The starting design is a nanobody that sits mostly on loops of its target, a Knr4/Smi1-like domain-containing protein from Corynebacterium. The structures and binding outcomes described here are all predictions, with no experimental measurements behind them.

Target sequence: MTIMNEIPEWLTLVSVEAGKRLGLPGPLVFPPELVTLAVEGIELIELEPSWTSDFPLPEFGFLAADMVDFYDDYEFSEWIPGAWPLALDGGGGFFCLDLRAANADGEIPVVWVHASNLGWGDDEAVRVAASLADLLSPSK

Starting nanobody: QVQLVETGGGLVQPGGSLRLSCTASGFTFSVYAMTWYRQAPGKQRELVAVINFDGSYTNYTDSVRGRFTISRDNTKNMVYLQMNSLKPEDTAVYYCNVNGGNSWGQGTQVTVSS

The two are predicted to dock like this:
């Protein structure tokens, strides 16, 4: 398969800035599916409705270069440490990487959390996928 | 400065045991899931074990399940890999990392040989 586009500079910068915000030993390595969104310039994906009916719109509104601004503006480091925001759901919620956890293959789970209720408590963040690939892939 | 340092490797006979340690400094260790990887000569680095931030979930690659145990002590910023019933195919350099991290230390050599 021919790759026509190179990784955008902004993604490299966000990876470095995320690592700094999170206090990691180096840059945050994003899942390949997120890298694909960045390379292809995709900003919005309609999600399969099978994962929940609690959301107003089943969409993945990719934050792209704005991920760092949302992390800072919503004070993720204080309210939901270990989460990294990827996208808005179109109804006031975030889809986030959950860096506190891993699945069986070391993939990073995805959680959903409302922007006005950030946290890891029982009524706050909810796991919605075992990985970004699971969240974004159509059901087979 | 953020660092992860692996220790505890060595030479053991088949059936022996080793306990690897990973010491973390310079970051909020207790927030993150941690992984052990290994790399044998001429092979790609492979996942060995994962552990959630609080130790509540662990998992292992099939070839080590039942023989290796990952654990952590967040008060000491340590992750451990207890390796029992070692086999020659476990020979590798072992690395710890934050799950999703892209910074690799020197690792610790484990050699299983009679």
């Amino acid at each position: 398969m021919t790759i026509m586009n190179e990784i955008p500079e902004w993604l490299t910068l966000v990876s470095v800035e995320a690592g700094k915000r999170l206090g990691l030993p180096g840059p945050l390595v994003f899942p390949p599916e997120l890298v694909t969104l960045a390379v292809e310039g995709i900003e919005l994906i309609e999600l399969e409705p099978s994962w929940t009916s609690d959301f107003p719109l089943p969409e993945f509104g990719f934050l792209a270069a704005d991920m760092v601004d949302f992390y800072d503006d919503y004070e993720f480091s204080e309210w939901i440490p270990g989460a990294w925001p990827l996208a808005l759901d179109g109804g006031g919620g975030f889809f986030c990487l959950d860096l506190r956890a891993a699945n069986a293959d070391g993939e990073i789970p995805v959680v959903w959390v409302h922007a006005s209720n950030l946290g890891w408590g029982d009524d706050e963040a909810v796991r919605v996928a075992a990985s970004l690939a699971d969240l974004l892939s159509p059901s087979k | 400065q953020v660092q992860l340092v692996e220790t505890g490797g060595g030479l053991v006979q088949p059936g022996g045991s080793l306990r690897l340690s990973c010491t973390a400094s310079g970051f909020t260790f207790s927030v993150y899931a941690m992984t052990w990887y290994r790399q044998a000569p001429g092979k790609q680095r492979e996942l060995v074990a994962v552990i959630n931030f609080d130790g509540s979930y662990t998992n292992y690659t099939d070839s080590v399940r039942g023989r290796f145990t990952i654990s952590r002590d967040n008060t000491k910023n340590m992750v451990y890999l207890q390796m029992n019933s070692l086999k020659p195919e476990d020979t590798a350099v072992y690395y710890c990392n934050v799950n999703g991290g892209n910074s690799w230390g020197q690792g610790t050599q484990v050699t299983v040989s009679s």

Residues are numbered sequentially along each chain, not by an antibody scheme. In CDR1, Tyr32 lies against target Leu22, Leu24 and Leu99, while Ala33 pairs its backbone with that of Leu99. CDR2 follows the target loop from Arg100 to Ala104, and CDR3 reaches target Leu24, Pro25, Val29 and Gly106. Each new design mutates the best nanobody so far, called the working design.

What happens when Asn52 goes to Ser and Asn99 to Leu? The predicted effect is strongly negative, so the starting design stays. In CDR2, Asn52 rests on target Ala101 and hydrogen-bonds to the backbone of Ala102, whereas the shorter serine only grazes target Arg100. In CDR3, Leu99 adds packing against target Ala102 and Ile108 but cannot make asparagine's hydrogen bond to the Gly106 backbone. The lost bonds may outweigh the added packing, though this design does not separate the two mutations.

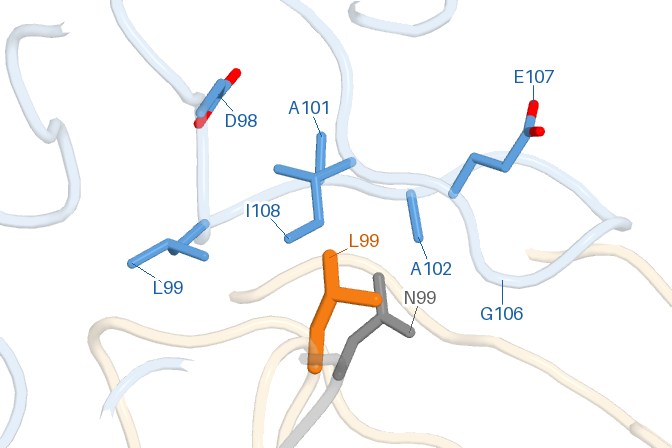
Asn99 to Leu, with the old side chain gray, the new one orange, and target residues including Ala102, Gly106 and Ile108 blue. Dashes in these pictures mark polar contacts in a single prediction; some don't hold up in repeat predictions, and the text doesn't count them.

What does Gly100 to Ala do in CDR3? Its predicted effect is positive, and it enters the working design. Both residues make the same backbone hydrogen bond with target Val29, so the contacts do not explain the gain. Alanine is less flexible than glycine and may help hold the loop in its bound shape.

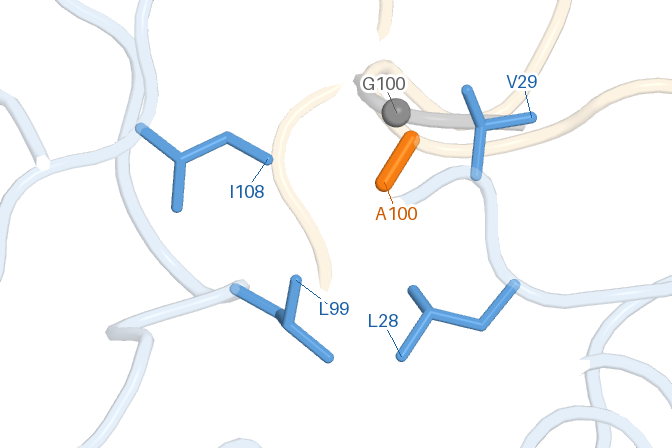
Gly100 to Ala, near target Leu28, Val29, Leu99 and Ile108.

How does the design fare with Asn52 to Lys and Asn97 to His? The predicted effect is sharply negative, and neither is kept. Beforehand, Asn52 bonds to the target's Ala102 backbone and CDR3's Asn97 just brushes target Pro25. The variant cannot be placed reliably, so its contacts are unknown. A long, charged lysine is plausibly a poor substitute for a compact amide, but the histidine could also be responsible.

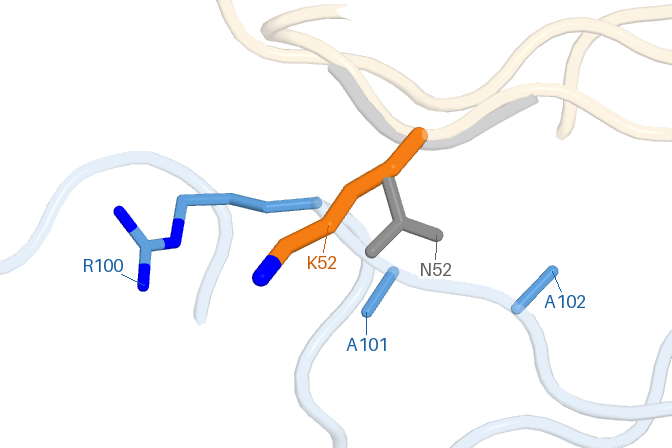
Asn52 to Lys, overlaid on the earlier pose beside target Arg100, Ala101 and Ala102.

What about Phe27 to Asp with Ala33 to Met, both in CDR1? This pair has a large negative predicted effect and is dropped. Phe27 lightly touches target Gly23 and Pro25, while Ala33 lies against target Ala101 with its backbone bonded to Leu99. No dependable bound structure emerges for the variant. Methionine may be too large where the backbones meet, and aspartate puts a charge in place of a nonpolar ring.

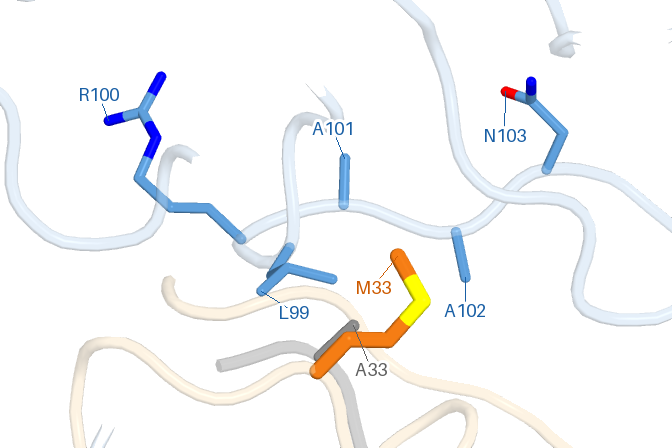
Ala33 to Met, overlaid on the earlier pose along target Leu99 through Asn103.

What follows from Asn99 to Ala on its own? The predicted effect is neutral, and the working design keeps asparagine. The hydrogen bond and packing with target Gly106 disappear, leaving faint contact with target Ala102 and Ile108, while the binder's Ala100 settles against Ile108. Either that bond matters little or the new packing compensates. This suggests that losing it was not, by itself, the trouble with the Ser52 and Leu99 pair.

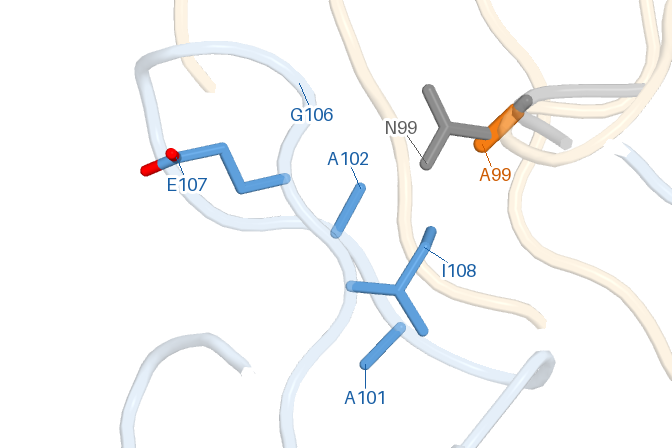
Asn99 to Ala, near target Ala102, Gly106 and Ile108.

How does CDR1 respond to Thr28 to Asp and Val31 to Asp? The predicted effect is strongly negative, and both are discarded. Thr28 has no lasting target contact, and Val31 skims target Pro81, Gly82, Leu99 and Arg100. With the aspartates, the nanobody's position becomes uncertain. Bringing negative charge against a largely uncharged patch may be costly, despite the nearby arginine.

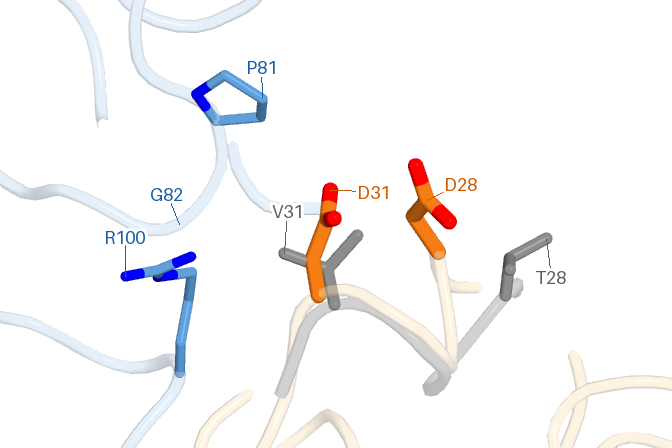
Val31 to Asp and Thr28 to Asp, overlaid on the earlier pose with target Pro81, Gly82 and Arg100.

What if Ala100 to Gly is combined with Asn102 to Ile in CDR3? Here the predicted effect is negative, so the working design stands. Gly100 retains the backbone bond to target Val29, and Ile102 touches target Pro27 as well as Val29, but the binder's Asn99 loses its packing on target Gly106. Since alanine alone outperformed glycine earlier, the reversal is a likely cause. Isoleucine's own contribution is unclear.

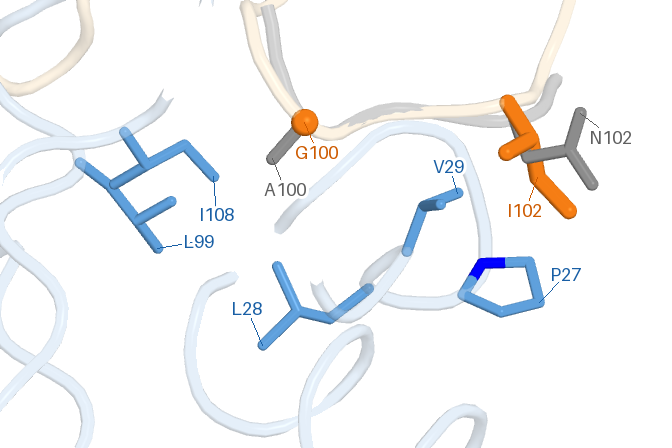
Ala100 to Gly and Asn102 to Ile, near target Pro27, Val29 and Ile108.

What comes of Phe27 to Arg with Ala33 to Val? A large negative effect is predicted, and neither carries forward. With no trustworthy placement, there is no telling what replaces Phe27's light contacts or Ala33's fit against target Leu99 and Ala101. Valine branches right beside the backbone and may crowd that junction, although a charge at position 27 is again a competing explanation.

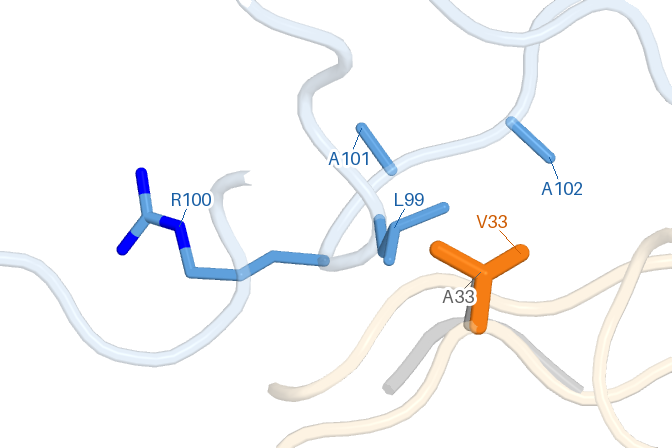
Ala33 to Val, overlaid on the earlier pose along target Leu99 through Ala102.

What does Thr28 to Asn do alone? The predicted effect is about neutral, and threonine stays. Neither side chain holds a steady contact with the target, which fits an exchange of small polar residues at the edge of the interface.

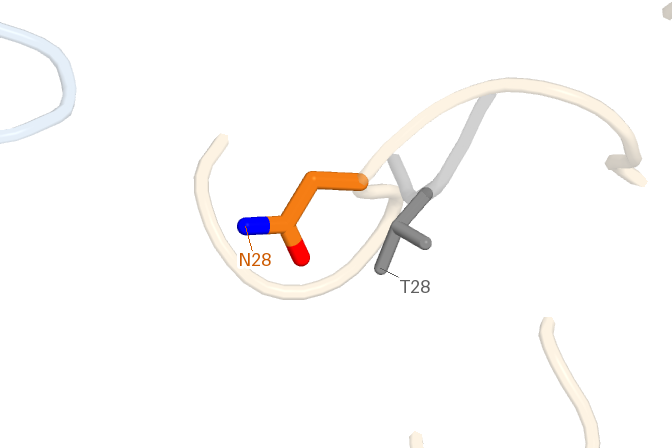
Thr28 to Asn, with no target residue close enough to be drawn.

And Thr28 to Asn together with Asn102 to Leu and Ser103 to Asn? The predicted effect is positive, and all three join the working design. Asn28 still has no steady partner, Leu102 touches target Val29 more lightly than asparagine did, and Asn103 keeps serine's packing and hydrogen bond to the backbone of target Pro25. Elsewhere, the binder's Ala100 gains contact with target Leu99, while framework Val2 loses contact with target Leu24. CDR3 may be settling differently, but the contacts give no clear reason for the gain.

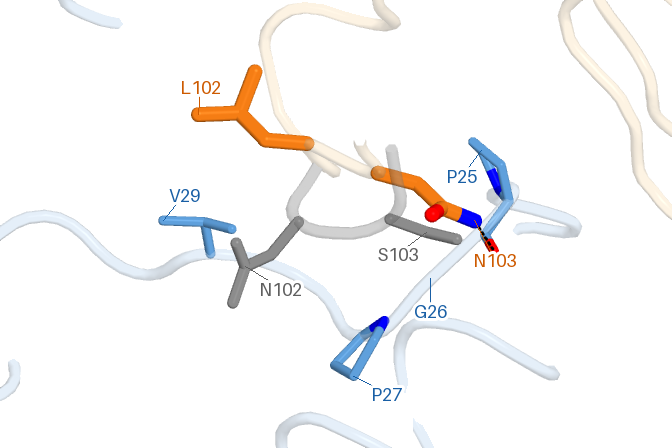
Ser103 to Asn and Asn102 to Leu, beside target Pro25, Gly26, Pro27 and Val29.

How do Phe27 to Tyr, Ala33 to Val and Tyr57 to Phe fare together? Their predicted effect is heavily negative, and they are set aside. In the working design, Phe27 grazes target Gly23, CDR2's Tyr57 leans on target Asn103, and Ala33 makes backbone bonds with target Leu99 and Arg100. The variant has no convincing bound arrangement. Both aromatic swaps are conservative, so suspicion falls on valine crowding position 33, though it is never tested alone.

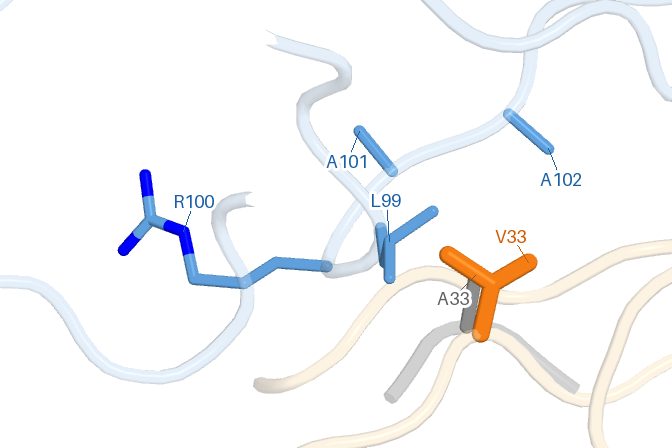
Ala33 to Val, overlaid on the earlier pose beside target Leu99, Arg100, Ala101 and Ala102.

What happens with Tyr32 to Arg and Val98 to Asp? The predicted effect is strongly negative, leaving the working design unchanged. Tyr32 lies among the target's leucines and hydrogen-bonds to the Leu22 backbone, and CDR3's Val98 rests on target Pro25. The new contacts cannot be modelled with confidence. Both mutations bring charge to nonpolar surfaces, which would probably offer little in return for the water it must shed.

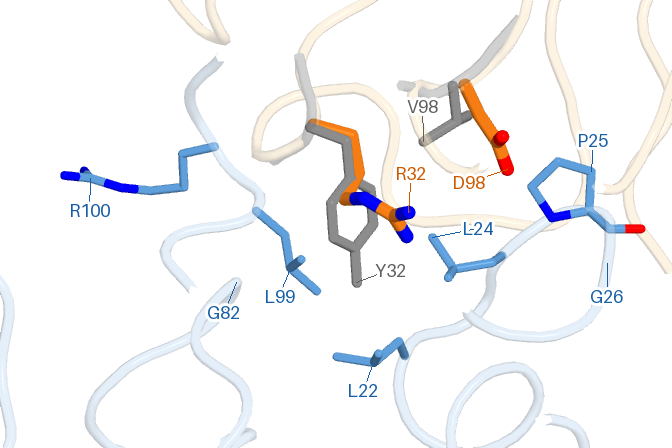
Tyr32 to Arg and Val98 to Asp, overlaid on the earlier pose near target Leu22, Leu24, Pro25 and Leu99.

What about Ala33 to Pro, Leu102 to Pro and Asn103 to Gly? The set has a large negative predicted effect and is not adopted. No reliable placement remains to inspect, but proline lacks the backbone NH available to Ala33 as it pairs with target Leu99 and Arg100. In CDR3, proline and glycine may reshape the stretch beside target Val29, and the Asn103 side chain at target Pro25 is removed.

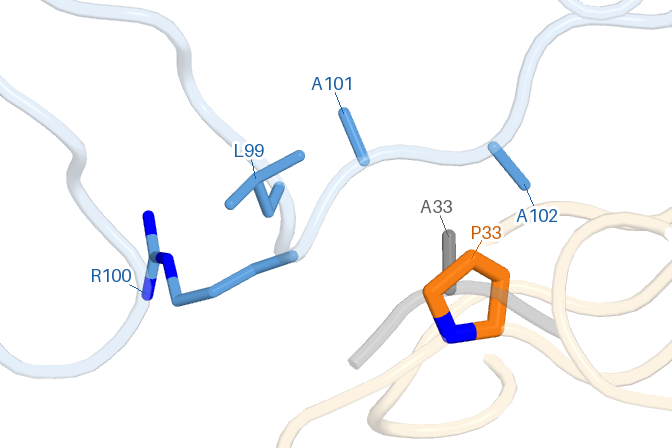
Ala33 to Pro, beside target Leu99 through Ala102.

How does CDR2 take Val50 to Pro, Asn52 to Lys and Tyr57 to His? The predicted effect is sharply negative, and none is retained. Val50 lightly touches target Ala102, Asn103 and Gly106, Asn52 bonds to the target's Ala102 backbone, and Tyr57 lies on target Asn103. Where the variant sits is uncertain. Every design replacing Asn52 has fared badly, which points to that residue, but proline could also disturb the strand leading to it.

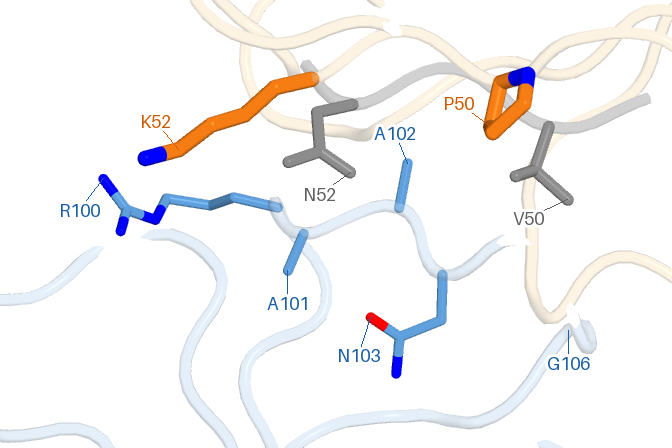
Asn52 to Lys and Val50 to Pro, near target Arg100 through Asn103 and Gly106.

What do Val98 to Ala and Leu102 to Trp do in CDR3? Their predicted effect is positive, and both are kept. The smaller Ala98 still meets target Pro25, while tryptophan's broad ring rests on target Val29, which leucine only brushed. The binder's Ala100 loses its packing on target Leu99, but CDR1 engages more closely: Phe27 meets target Leu24, and Asn28 hydrogen-bonds to the backbones of target Leu22 and Gly23. The pair may let the nanobody seat itself a little differently, though neither mutation can be credited alone.

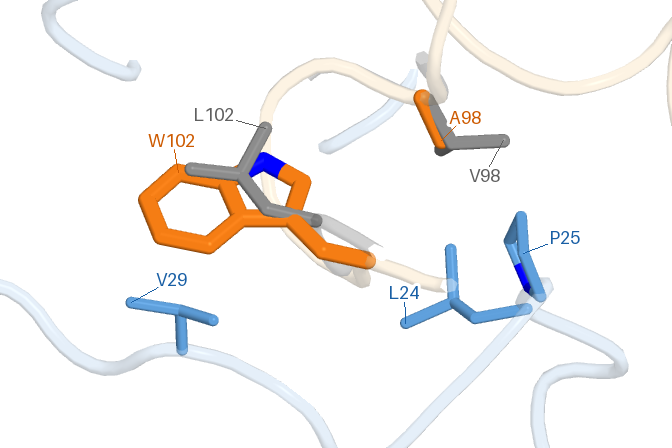
Leu102 to Trp and Val98 to Ala, with target Leu24, Pro25 and Val29.

This is the best design overall, carrying Thr28 to Asn, Val98 to Ala, Gly100 to Ala, Asn102 to Trp and Ser103 to Asn. Relative to the start, their combined predicted effect is strongly positive, and the interface is modelled with confidence.

Final nanobody: QVQLVETGGGLVQPGGSLRLSCTASGFNFSVYAMTWYRQAPGKQRELVAVINFDGSYTNYTDSVRGRFTISRDNTKNMVYLQMNSLKPEDTAVYYCNANAGWNWGQGTQVTVSS

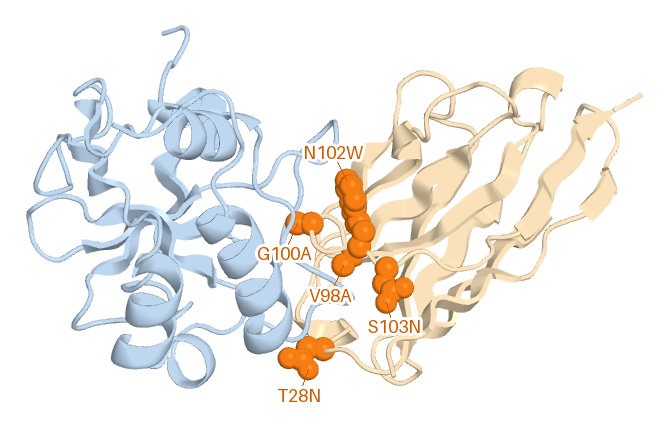
The whole final complex, with the target pale blue, the binder pale orange and side chains that differ from the start as orange spheres.

The predictions favor a binder that hydrogen-bonds to the backbone of this target's loops and covers the nonpolar residues beside them. Along target Leu99 through Ala104, that means a small Ala33 and a compact polar Asn52, supported by aromatic Phe53 and Tyr57. Around target Leu22 through Pro25, it means aromatic Tyr32 and Phe27, a small nonpolar residue at binder position 98, and neutral hydrogen-bonding residues at 28 and 103. Beside target Val29, alanine is favored over glycine at binder position 100, and Trp102 does well when paired with Ala98. Binder position 99 tolerates either asparagine or alanine.

The predictions disfavor designs with larger residues or proline at binder position 33, replacements for Asn52, or new charges at 27, 28, 31, 32 and 98. All of those cautions come from combined mutations, so they are less certain for any single position.